# Replacements in an antibody Fv against a Chloroflexota winged helix-turn-helix domain-containing protein

Target: MVDKRRDSINEKKIMAQHPDPKKKGVRISQEKYDIMRAAILEALHEHPQLKFQELAKIVEEKLSGRFDGSILWYMTAVKLDMEVKKEIERVPGTRPHLLRLVKS

Starting Fv: VH: QITLKESGPTLVKPTQTLTLTCTFSGFSFSTGKVALSWIRQPPGKALEWLASIYWRGIKYNNPSLKSRLTVTKDTSKNQVVLTMTNMDPVDTATYYCARSRFKFLLLLNFDVWGQGTLVTVSS VL: DIQMTQSPSSLSTSVGDRVTITCRASQGISKFLAWYQQKPGKAPKLLIYAADKLESGVASRFSGSGSGTDFTFTISSLQPEDVATYFCQQYLRVPPTFGQGTKLEIK

Numbering is sequential along each chain. Binder residues carry the prefix VH or VL, and unprefixed residues belong to the target.

The site is mostly helical and rich in acidic side chains. Initially, VH covers the stretch from A38 to P48, with several aromatic residues around H45, while VL meets K12, E31, D34 and I35. Every structure and outcome below is a computed prediction, not a laboratory measurement.

## Candidate 1

VH Y54->H with VH W55->S is predicted to destabilize the complex greatly relative to the starting Fv, the first incumbent. Both original CDR-H2 rings rest against H45, and the variant has no reliable pose. The smaller, more polar side chains plausibly enclose the histidine less well.

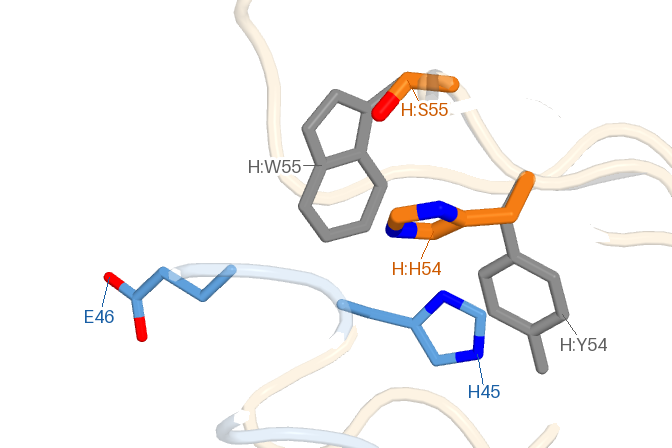
VH Y54->H and VH W55->S are overlaid on the earlier pose near H45 and E46, with old side chains gray, new ones orange and target residues blue. In every panel, a dashed line is a polar contact in that particular model; the description keeps to bonds found in a majority of the models.

## Candidate 2

Scoring VH F102->L, VH L107->G, VH N109->R and VL K53->N suggests essentially unchanged predicted binding, so the incumbent stays. VH 102 loses its packing against E42 and E46, and VH 107 leaves A38. The other two positions make no lasting contact in either form. The lost packing may be dispensable or offset by the accompanying replacements.

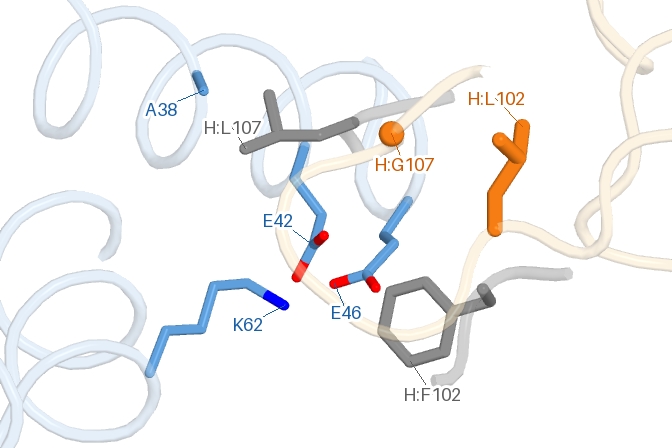
VH F102->L and VH L107->G are shown with A38, E42, E46 and K62.

## Candidate 3

Here VH R56->Q and VH F102->L are examined. Predicted binding is enhanced, and this candidate becomes the incumbent. VH R56 hydrogen-bonds to the backbone of H45 and E46 and lies against P48, whereas glutamine only grazes H45. VH 102 trades packing on E42 and E46 for marginal contact with E42. Elsewhere, VH L105 gains packing against A38, and VH Y60 loses its hydrogen bond to H45. These mostly reduced contacts do not explain the gain.

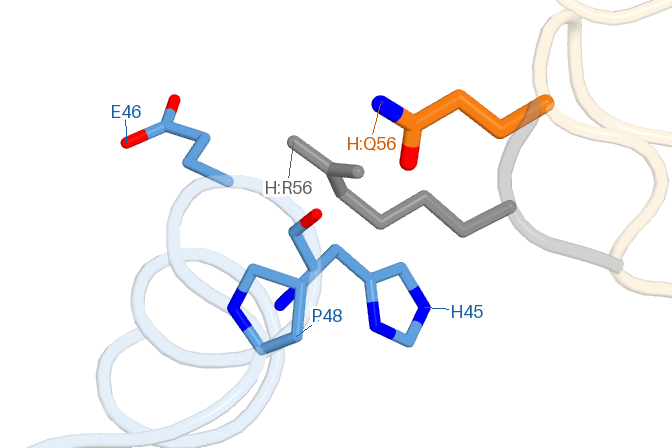
VH R56->Q is shown with H45, E46 and P48.

## Candidate 4

The variant with VH L102->R and VH L105->Y is expected to bind far less tightly than the incumbent. VH L102 only brushes E42, but VH L105 nestles against A38, A39 and L63 while its backbone hydrogen-bonds to E42. The variant cannot be placed with confidence. Tyrosine may be too bulky for that nonpolar patch, although the arginine could also be responsible.

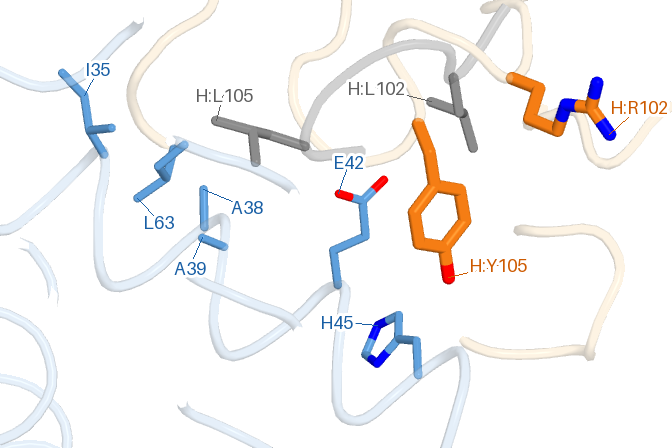
VH L102->R and VH L105->Y are overlaid on the earlier pose near A38, A39, E42 and L63.

## Candidate 5

VH F104->Y with VL Q27->D strongly destabilizes the modelled complex. In the incumbent, VH F104 lies against R66 and VL Q27 against K12. Although a hydroxyl and a carboxylate might seem suited to these basic partners, no dependable pose emerges and the cause remains unclear.

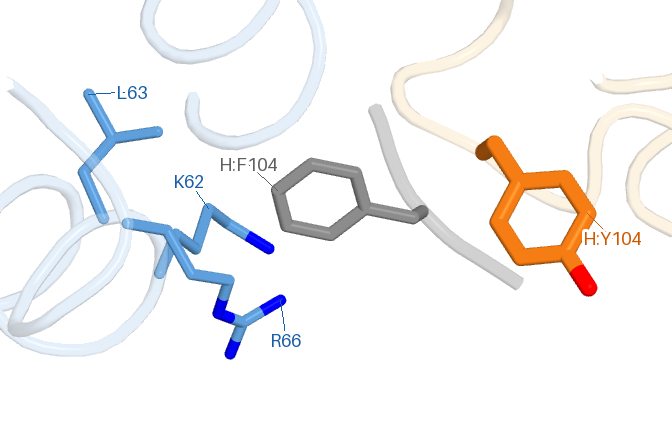
VH F104->Y is shown with K62, L63 and R66.

## Candidate 6

Scoring VH G32->D, VH K33->Q, VH L107->R and VL V94->E suggests far better predicted binding, and all four are carried forward. VL 94, previously without steady contact, now forms a salt bridge from CDR-L3 to R37. VH 33 exchanges salt bridges with E42 and E46 for a hydrogen bond and packing with E46, while VH 32 stays off the target. VH R107 packs against A38, which leucine only skims, but brings its positive charge near R37.

Elsewhere, VH Y60 regains its bond to H45, while VH F104 and VH L106 lose packing. The new salt bridge is a plausible contributor, but no replacement is isolated.

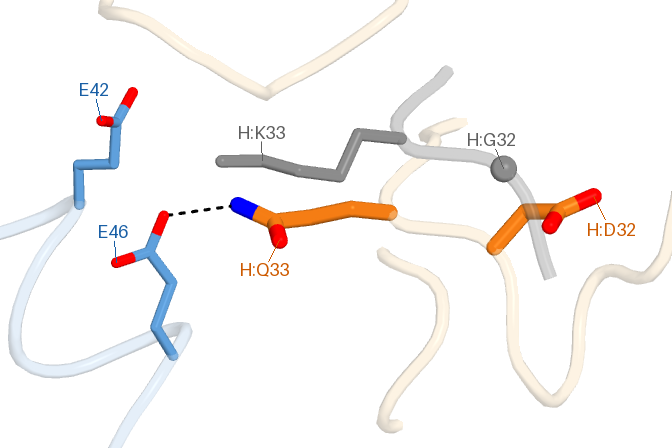
VH G32->D and VH K33->Q are shown with E42 and E46.

## Candidate 7

Here VH A35->I and VH L36->V are examined. Computed binding is enhanced, giving a new incumbent. Neither CDR-H1 position holds a target contact before or after. However, VH L102 now packs against E42, H45 and E46, while VL S30 loses contact with target I35. The effect is probably indirect, perhaps through altered support of CDR-H3.

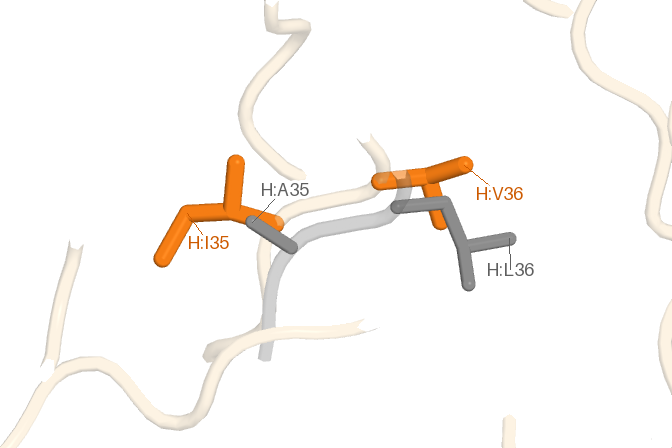
VH A35->I and VH L36->V are shown with no target residue close enough to draw.

## Candidate 8

The variant with VH Q33->H, VH W55->L, VL F32->M and VL R93->Y is predicted to bind much less tightly than the incumbent. VH Q33 only grazes E46, but VH W55 packs against H45, VL F32 covers target I35, and VL R93 forms a salt bridge with D34. No credible pose remains, possibly because two aromatic contacts and a charge pair are disturbed together.

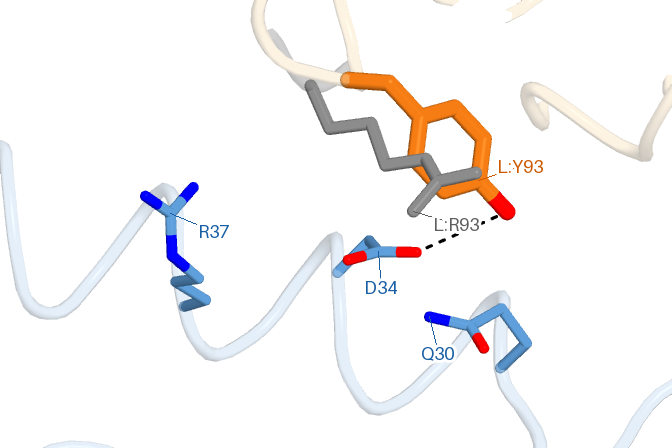
VL R93->Y is shown with Q30, D34 and R37.

## Candidate 9

VH K103->E with VH R107->I is predicted to destabilize the complex severely. VH 103 loses its salt bridge with E46 and now scarcely reaches E42. VH 107 moves from A38 to E42, and the pose shifts, costing VL contacts with K12 and E31. A carboxylate is probably unwelcome beside the two glutamates, and removing the like charge near R37 does not compensate.

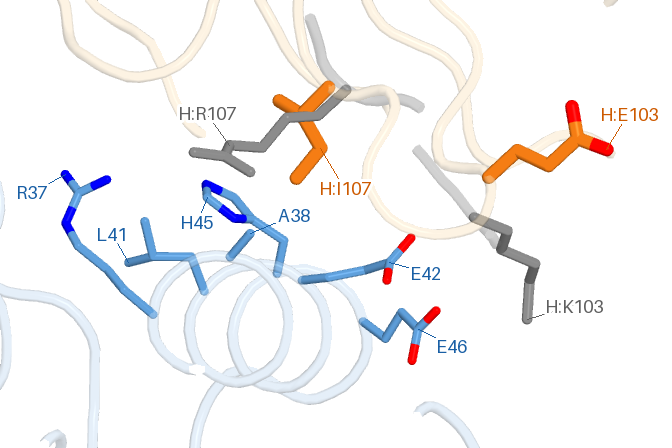
VH K103->E and VH R107->I are shown with R37, A38, E42 and E46.

## Candidate 10

Scoring VH F104->P and VL L92->I suggests about the same modelled binding, and neither is retained. Proline, which has no amide hydrogen, loses the backbone hydrogen bond to E42. VL 92 keeps its packing on D34 but leaves target I35. New packing of VH K103 against E42 and E46 may balance these losses.

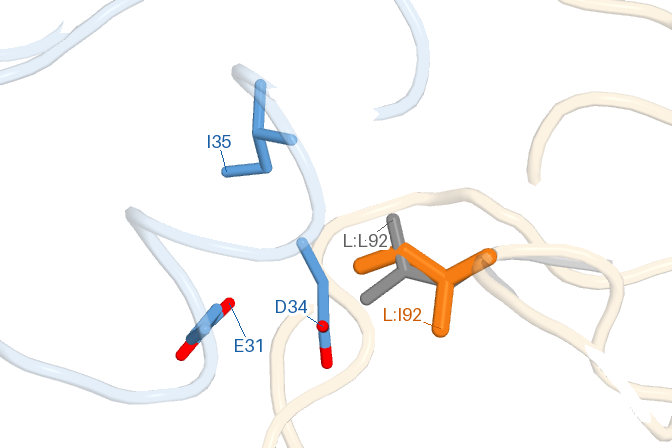
VL L92->I is shown with E31, D34 and target I35.

## Candidate 11

Here VH Q56->R and VL K31->N are examined. Predicted binding is essentially unaffected, and the incumbent stands. Arginine keeps the glutamine's hydrogen bond to the H45 backbone, adds one to the E46 backbone and reaches P48. VL 31 has no stable contact either way, and VL F32 loses target I35. The extra contacts bring no evident net benefit.

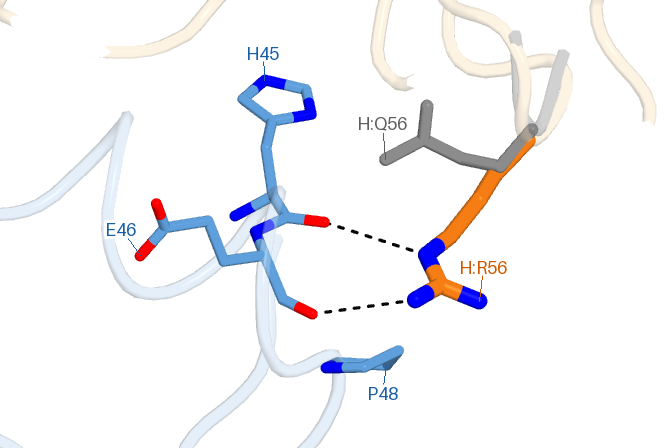
VH Q56->R is shown with H45, E46 and P48.

## Candidate 12

The variant with VH Q33->K, VH Q56->R, VH R107->G and VH N109->H is expected to bind far less tightly than the incumbent. VH 33 moves closer against E46, VH 56 transfers its hydrogen bond from H45 to E46, and VH 109 remains unengaged. Glycine at VH 107 gives up A38. The pose shifts, breaking the backbone bond from VH F104 to E42. Glycine is tolerated in candidate 2, so losing the arginine may matter more than gaining flexibility.

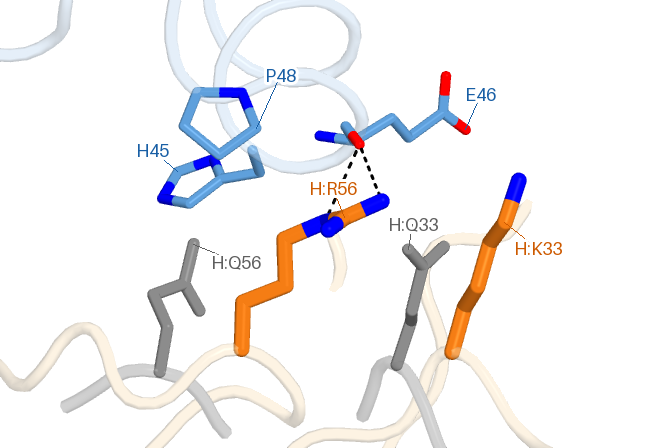
VH Q33->K and VH Q56->R are shown with H45, E46 and P48.

## Candidate 13

VH L102->I with VL S30->V destabilizes the computed complex. Isoleucine keeps E42 and H45 but loses E46. Valine extends packing from E31 to D34 and target I35, yet the backbone hydrogen bond to E31 disappears as the pose shifts. Beta-branched side chains may fit one or both positions poorly.

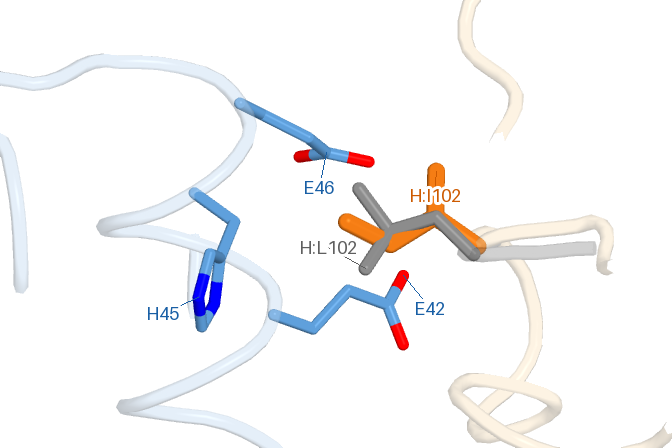
VH L102->I is shown with E42, H45 and E46.

## Candidate 14

Scoring VH Q33->K and VH R107->F suggests much poorer predicted binding. VH 33 hardly touches E46 in either form. Phenylalanine settles against E42 instead of A38, as isoleucine does in candidate 9, and VL again loses contacts with K12 and E31. This hints that arginine at VH 107 helps position the incumbent despite its proximity to R37.

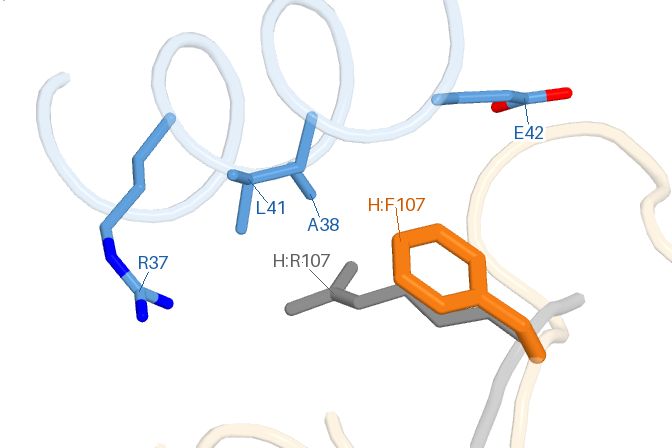
VH R107->F is shown with R37, A38, L41 and E42.

## Candidate 15

Here VH Q33->K and VH Q56->F are examined. Modelled binding is diminished. Lysine turns a glancing contact with E46 into packing and a hydrogen bond to its backbone. Phenylalanine lies against H45 and P48 but cannot reproduce the glutamine's hydrogen bond. VH L102 and VH F104 both lose contacts with E42, which may outweigh the gains.

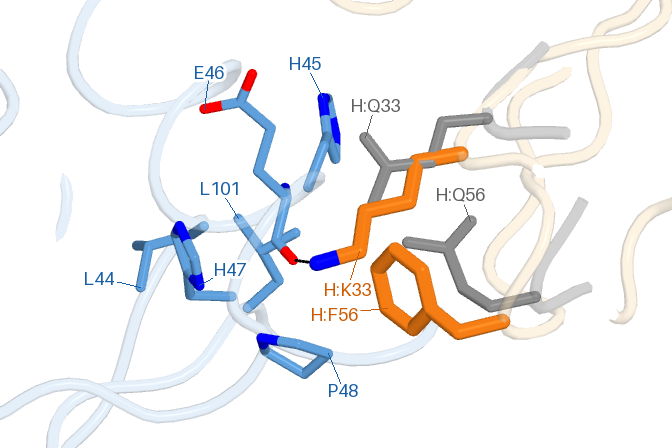
VH Q33->K and VH Q56->F are shown with H45, E46 and P48.

## Resulting design and target preferences

Candidate 7 is the overall best, with a confidently modelled interface and far better predicted binding than the starting Fv. It carries VH G32->D, VH K33->Q, VH A35->I, VH L36->V, VH R56->Q, VH F102->L, VH L107->R and VL V94->E.

Final Fv: VH: QITLKESGPTLVKPTQTLTLTCTFSGFSFSTDQVIVSWIRQPPGKALEWLASIYWQGIKYNNPSLKSRLTVTKDTSKNQVVLTMTNMDPVDTATYYCARSRLKFLLRLNFDVWGQGTLVTVSS VL: DIQMTQSPSSLSTSVGDRVTITCRASQGISKFLAWYQQKPGKAPKLLIYAADKLESGVASRFSGSGSGTDFTFTISSLQPEDVATYFCQQYLREPPTFGQGTKLEIK

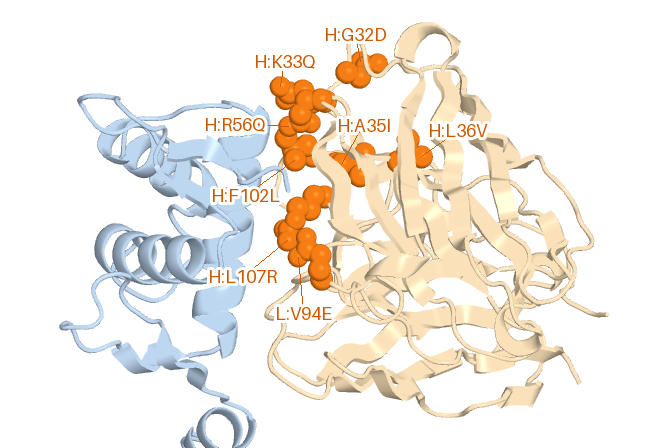
The whole final complex is shown with the target pale blue, the binder pale orange and side chains that differ from the start as orange spheres.

Because replacements occur in groups, preferences at single positions are inferences. The predictions favor aromatic side chains at VH 54, VH 55 and VH 60 around H45, and leucines at VH 102 and VH 105 along the helix, with CDR-H3 backbone hydrogen bonds to E42. They also favor complementary charges: VH K103 opposite E46, VL R93 opposite D34 and VL E94 opposite R37. In this setting, arginine is preferred at VH 107, glutamine at VH 33 and a hydrogen-bond donor at VH 56, with the VH I35 and VH V36 pair apparently helping indirectly.

The predictions argue against shrinking the aromatics around H45, making VH 103 acidic, enlarging VH 105 or trading VH R107 for glycine or a hydrophobic residue. They also disfavor changes that pull VL away from K12 and E31, even when new contacts form elsewhere.